# Fitting an antibody Fv to a BON domain-containing protein

The surface that the binder covers on this target, a BON domain-containing protein from Alphaproteobacteria, runs from one face of a helix, across a loop and a short strand, to a patch rich in histidine and arginine.

Target sequence: MTVDETLQTNVLAELGCGPSVTAGHIGVTTKGGIVTLSGHVRNYMEKHAAERAAGRVKGVRTVVDQIEVRLPDHARRTDDESAATVVERLD

Starting Fv: VH: EVQLVESGGGLVQPGGSLRLSCAASGLDLEDDDIRWVRQAPGKGLEWVSLIELDGITGYADSVKGRFIISRHNSKNILYLQMNSLRAEDTAVYFCARLGFPAVLGVWGQGTAVTVSA VL: DIQLTQSPSFLSASVGDRVTITCRASQGINYFLAWYQQKPGRAPKLLIYAISILQSGVPSRFSGSGSGTVFTLTISSLQPEDFATYYCQQGYNNTWTFGQGTKLEIK

All structures and binding effects described here are computed, not measured. Each mutant is built on the template, the best design so far, and compared with it. Binder residues carry VH or VL, and residues without a prefix belong to the target. Numbering is sequential along each chain.

## The CDR loops and VL framework

What does VH R97P + VL Y49K do? The starting Fv has no reliable placement on the target, so the old contacts of these CDR-H3 and framework residues are unknown. The predicted effect is negative. The mutant cannot be placed either, leaving no contacts to explain why.

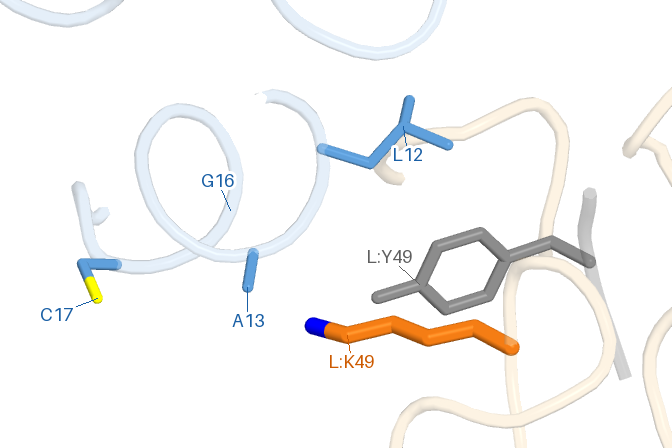
VL Y49K is shown with the old side chain in gray, the new one in orange, and target L12, A13, G16 and C17 in blue. Throughout, dashed lines are the polar contacts of just the one model drawn; a bond that most other predictions lack is treated as absent in the text.

How does VH D31E + VH A102G fare? It lengthens an acid in CDR-H1 and removes a methyl group in CDR-H3. The pair has a negative predicted effect, and the binding mode stays uncertain.

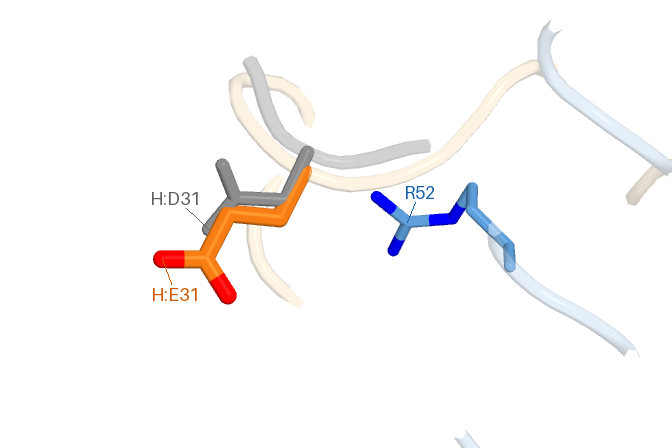
VH D31E appears near target R52, with the old binder laid onto the new pose.

What about VL I53M, which trades a branched CDR-L2 side chain for a flexible one? The prediction is negative, with no dependable structure to interpret.

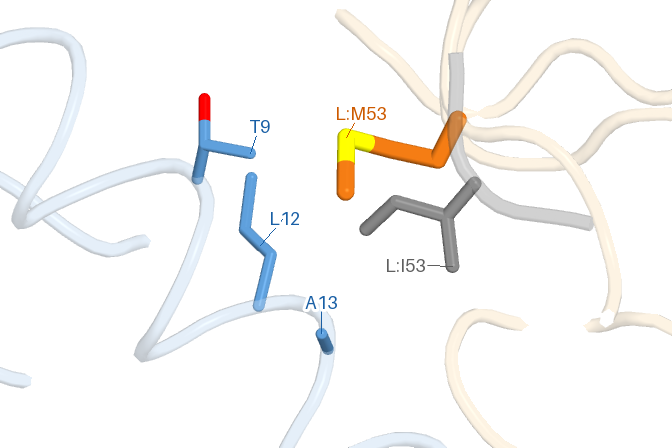
VL I53M is drawn with target T9, L12 and A13.

What if both CDR-H2 and CDR-L2 gain bulk, through VH G55L + VL I53F? The computed effect is negative, and the Fv's position remains unresolved.

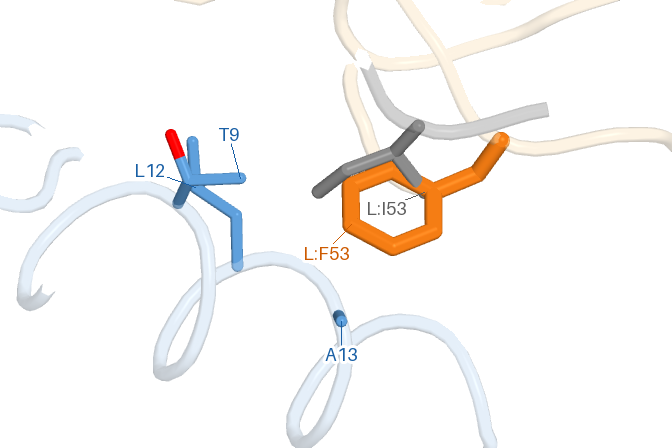
VL I53F is drawn with target T9, L12 and A13.

What follows from VH D54V + VL Y31T, which removes a CDR-H2 charge and a CDR-L1 ring? Their joint predicted effect is negative, again without trustworthy contacts.

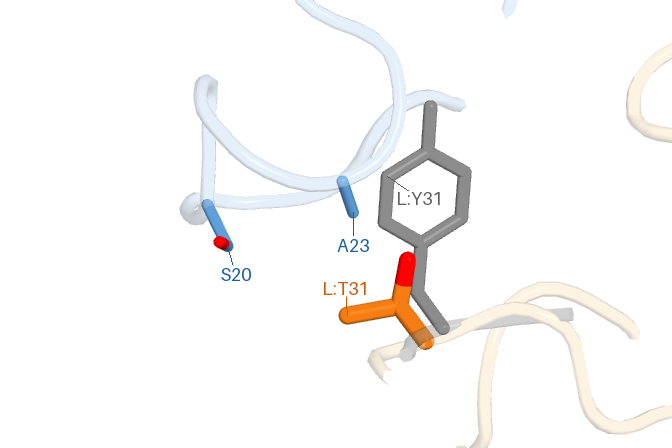
VL Y31T appears near target S20 and A23, with the old binder laid onto the new pose.

How does VL Y49Q, an amide in place of a framework ring, compare? It comes out negative in the prediction, for no visible structural reason. The starting Fv is still the template.

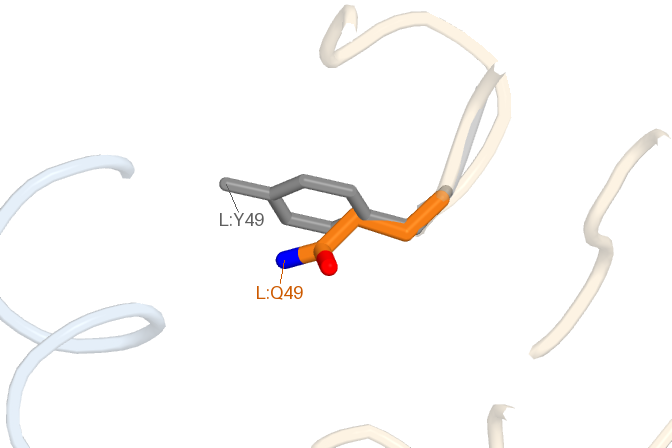
VL Y49Q is shown with the old binder laid onto the new pose and no target residue near enough to draw.

## CDR-H2 and the surrounding loops

What does VH L53Y do in CDR-H2? The leucine has no assignable contacts. The predicted effect is strongly positive, and this mutant becomes the template. The Fv now takes a defined position, with the tyrosine lying against H40, R42, R70, L71 and P72 and hydrogen bonding to H40 and the backbones of V41 and R70. This site probably suits a broad ring with a polar tip, which leucine lacks.

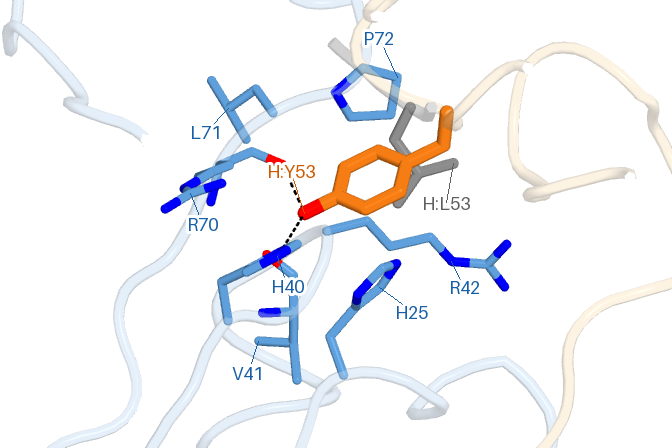
VH L53Y is shown among target H25, H40, V41, R42, R70, L71 and P72.

What happens with VH Y53G + VL Y49L? VH Y53 occupies the site between H40 and P72, while VL Y49 rests on G16 of the helix. A large negative effect is predicted, and the defined pose disappears. Loss of the VH ring is a likely cause, though the VL substitution may contribute.

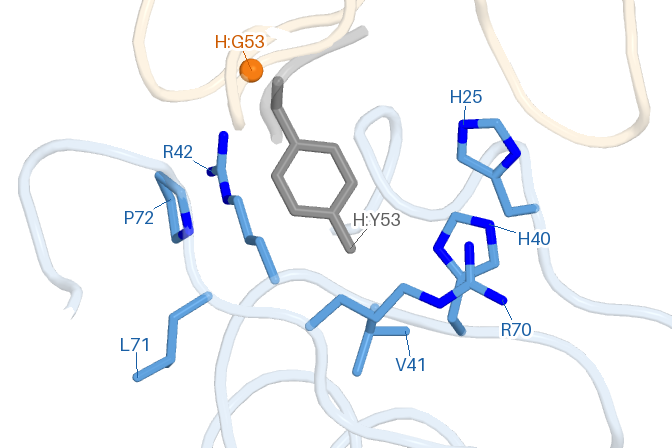
VH Y53G is shown near target H40, R42, R70 and P72, with the mutant laid onto the earlier pose.

How does VH D32W + VH F100S fare? VH D32 only grazes T22 and R42, whereas VH F100 nestles against L12, L15, G16 and I26. The computed effect is strongly negative, and the Fv has no reliable position. Serine probably leaves that hydrophobic patch uncovered, but the bulky tryptophan could also interfere.

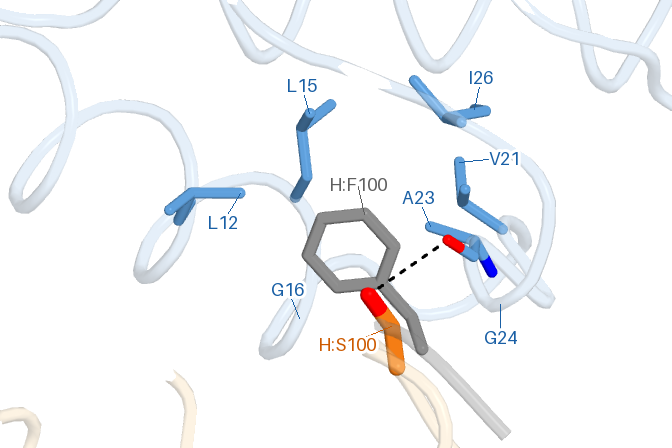
VH F100S is drawn with target residues including L12, L15, G16 and I26.

What comes of VH Y53D + VH L98I? The tyrosine contacts H40 and its neighbours, and the CDR-H3 leucine lies on G24 and H25. The prediction is sharply negative, with no settled pose. Although R42 and R70 are nearby, an acid seems unable to replace the ring; the isoleucine's share is unknown.

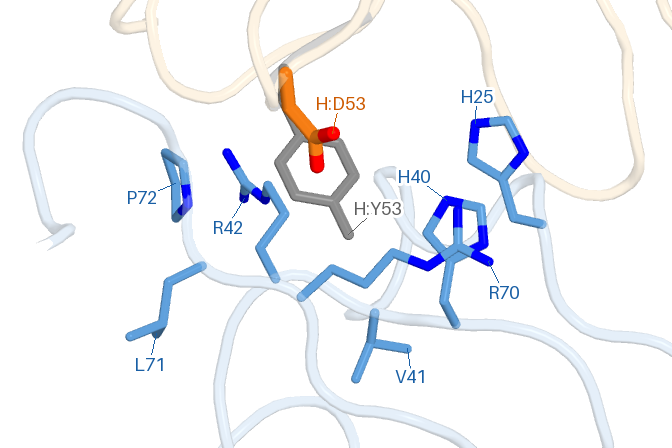
VH Y53D is drawn with target residues including H40, R42, R70 and P72.

And VH E52Q + VH L98F? The glutamate brushes H25, which the leucine contacts along with G24. Here too the predicted effect is strongly negative and the placement becomes uncertain. Phenylalanine may crowd the target loop, or H25 may prefer an acidic neighbour.

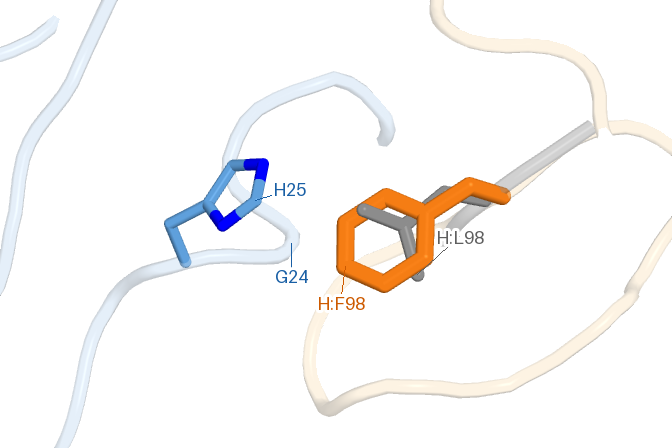
VH L98F appears by target G24 and H25, with the mutant laid onto the earlier pose.

## CDR-H3 and the target loop around G24

What does VH E30A + VH G99T do? VH E30 leans on H74, and VH G99 makes only glancing contact with V21 and G24. The predicted effect is positive, and both substitutions enter the template. The pose shifts: alanine keeps the H74 contact, threonine skims T22, A23 and G24, and VH F100 gains a backbone-to-backbone hydrogen bond with T22. Replacing glycine may steady CDR-H3, though neither substitution is tested alone.

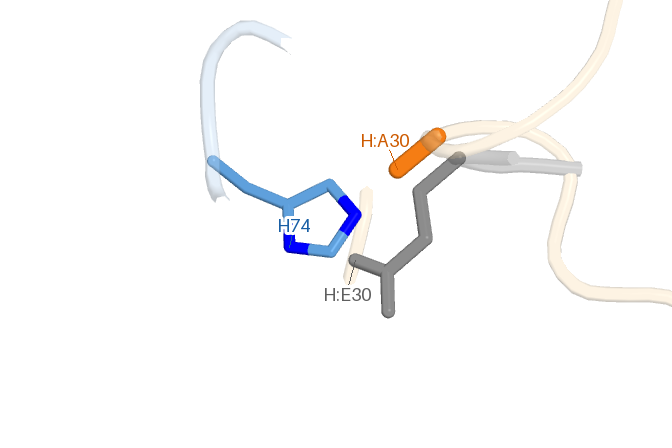
VH E30A is shown beside target H74.

What about VH T57I + VH L98G? The CDR-H2 threonine has no lasting target contact, while the leucine still covers G24 and H25. The computed effect is about neutral, so the template stays. Isoleucine just reaches A84, and glycine grazes T22. VH D31 gains packing against R42 and VH Y53 against H25, while VL Y31 loses its packing against V28. These changes may balance out, and the leucine appears dispensable in this combination.

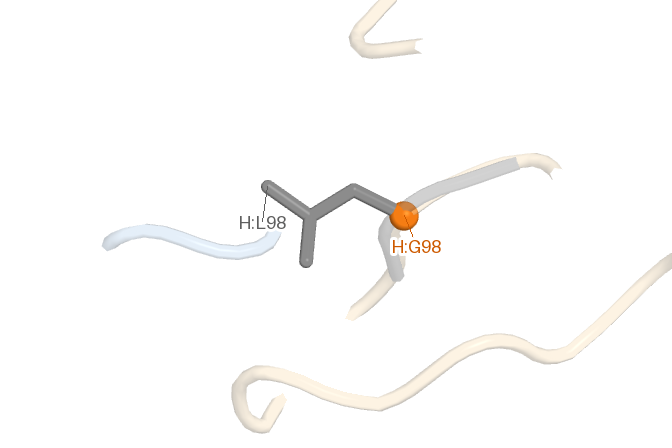
VH L98G is shown with the old binder laid onto the new pose and no target residue within drawing range.

How does VH A102S + VL W96L compare? VH A102 shares a backbone hydrogen bond with G24, and VL W96 in CDR-L3 makes no consistent target contact. A positive effect is predicted, and both are carried forward. Serine keeps that bond and adds another to the G24 backbone, while the leucine stays off the target. VH E52 gains a hydrogen bond to H25, and VL Y31 stops packing against V28. The small hydroxyl plausibly suits the accessible backbone of a glycine, but an indirect benefit from VL W96L remains possible.

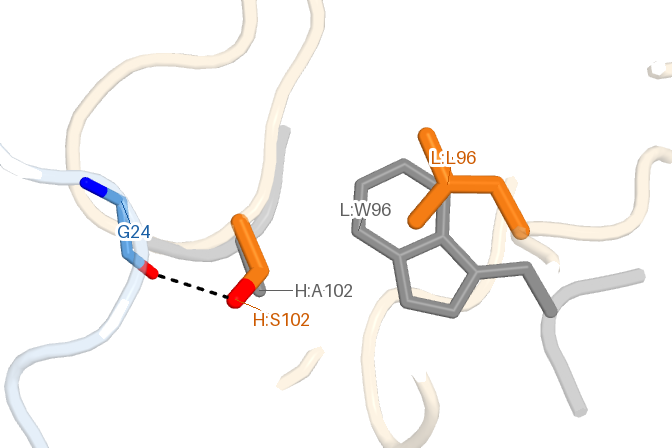
VH A102S + VL W96L is shown with target G24.

What follows from VH T99N + VH P101G? The threonine lightly touches T22, A23 and G24, and the proline grazes G24. The predicted effect is negative. Those faint contacts persist and VH D32 gains a salt bridge to R42, but VH Y53 loses its hydrogen bond to H40, its packing against V41 and a backbone bond with D73. A looser CDR-H3 may unsettle the tyrosine from a distance.

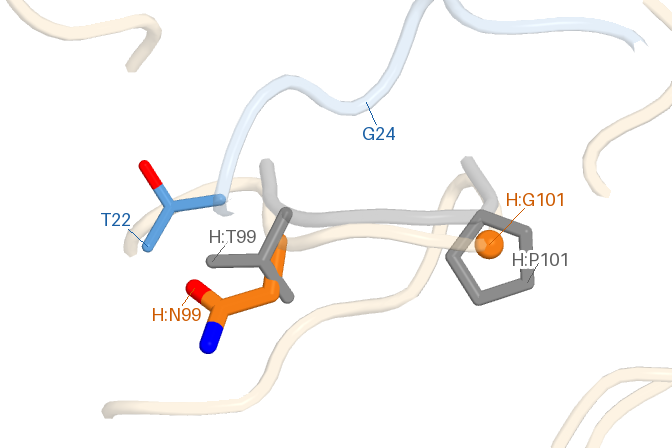
VH T99N + VH P101G is drawn with target T22 and G24.

## The helix face and the R42 patch

What does VL N30S do in CDR-L1, where asparagine only just reaches Q8? The prediction is essentially neutral, and the template is kept. Serine makes no steady contact, suggesting that this rim position contributes little.

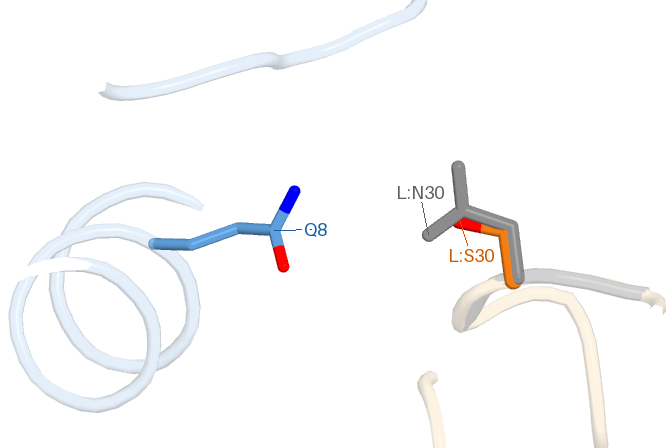
VL N30S is shown near target Q8.

How does VH D31E + VH D32R fare? VH D31 hydrogen bonds to H74 and, through its backbone, to R42; VH D32 has no stable contact. The computed effect is negative. Glutamate keeps those bonds and adds packing against R42, P72 and H74, but the new arginine sits close to R42. The VH Y53 hydrogen bond to H40 and the VH D54 salt bridge to R70 disappear. Repulsion and these losses probably outweigh the gains, which include renewed VL Y31 packing against V28 and relief of a like-charge approach between VH R97 and R42.

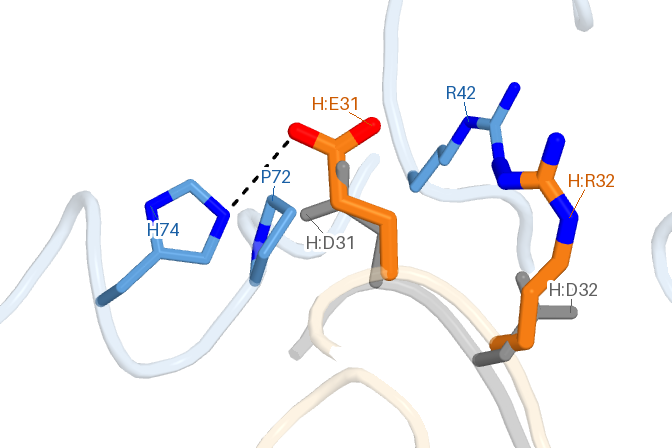
VH D31E + VH D32R is drawn with target R42, P72 and H74.

What happens with VH F100K? The phenylalanine covers L12, L15, G16 and I26, and its backbone bonds to that of T22. The predicted effect is strongly negative, and the Fv can no longer be placed reliably. Like serine earlier, lysine is probably too polar for this patch, and here the substitution stands alone.

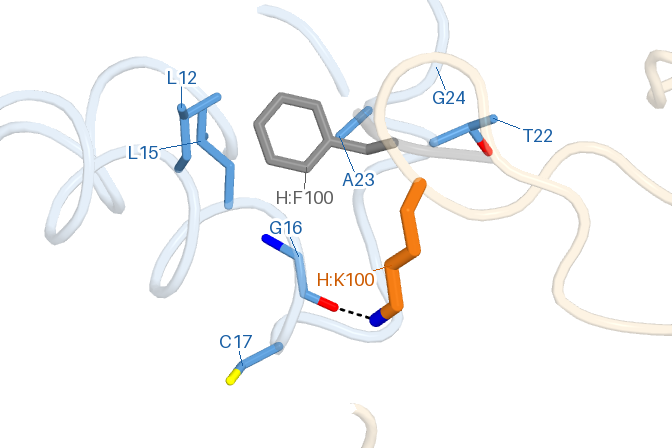
VH F100K is drawn with target residues including L12, L15, G16 and T22.

## The whole interface

The best design carries VH E30A + VH L53Y + VH G99T + VH A102S + VL W96L. Relative to the start, the predicted effect is strongly positive, and the interface is modelled with confidence.

Final Fv: VH: EVQLVESGGGLVQPGGSLRLSCAASGLDLADDDIRWVRQAPGKGLEWVSLIEYDGITGYADSVKGRFIISRHNSKNILYLQMNSLRAEDTAVYFCARLTFPSVLGVWGQGTAVTVSA VL: DIQLTQSPSFLSASVGDRVTITCRASQGINYFLAWYQQKPGRAPKLLIYAISILQSGVPSRFSGSGSGTVFTLTISSLQPEDFATYYCQQGYNNTLTFGQGTKLEIK

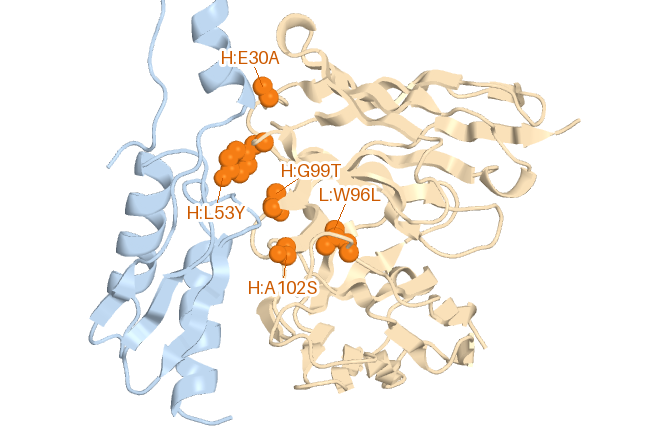
The final complex is shown with the target in pale blue, the binder in pale orange and the side chains that differ from the start as orange spheres.

The predictions favor two aromatic anchors: a tyrosine at VH 53 that packs and hydrogen bonds between H40 and P72, and a hydrophobic ring at VH 100 over L12, L15, G16 and I26. Between them, they favor a CDR-H3 that bonds to the backbone of T22 and G24. Threonine, proline and serine suit VH 99, 101 and 102 respectively, although that evidence comes from paired substitutions.

Acids support the modelled interface: VH D33 and VH E52 engage H25, VH D31 engages H74, and VH D54 pairs with R70. Along the helix, VL Y31, VL Y49, VL A50 and VL I53 supply aromatic and aliphatic packing.

The predictions argue against removing either anchor ring or putting a charge on the hydrophobic patch. More tentatively, they disfavor a bulky or positive side chain at VH 32, near R42, and glycine at VH 101 or VH 102.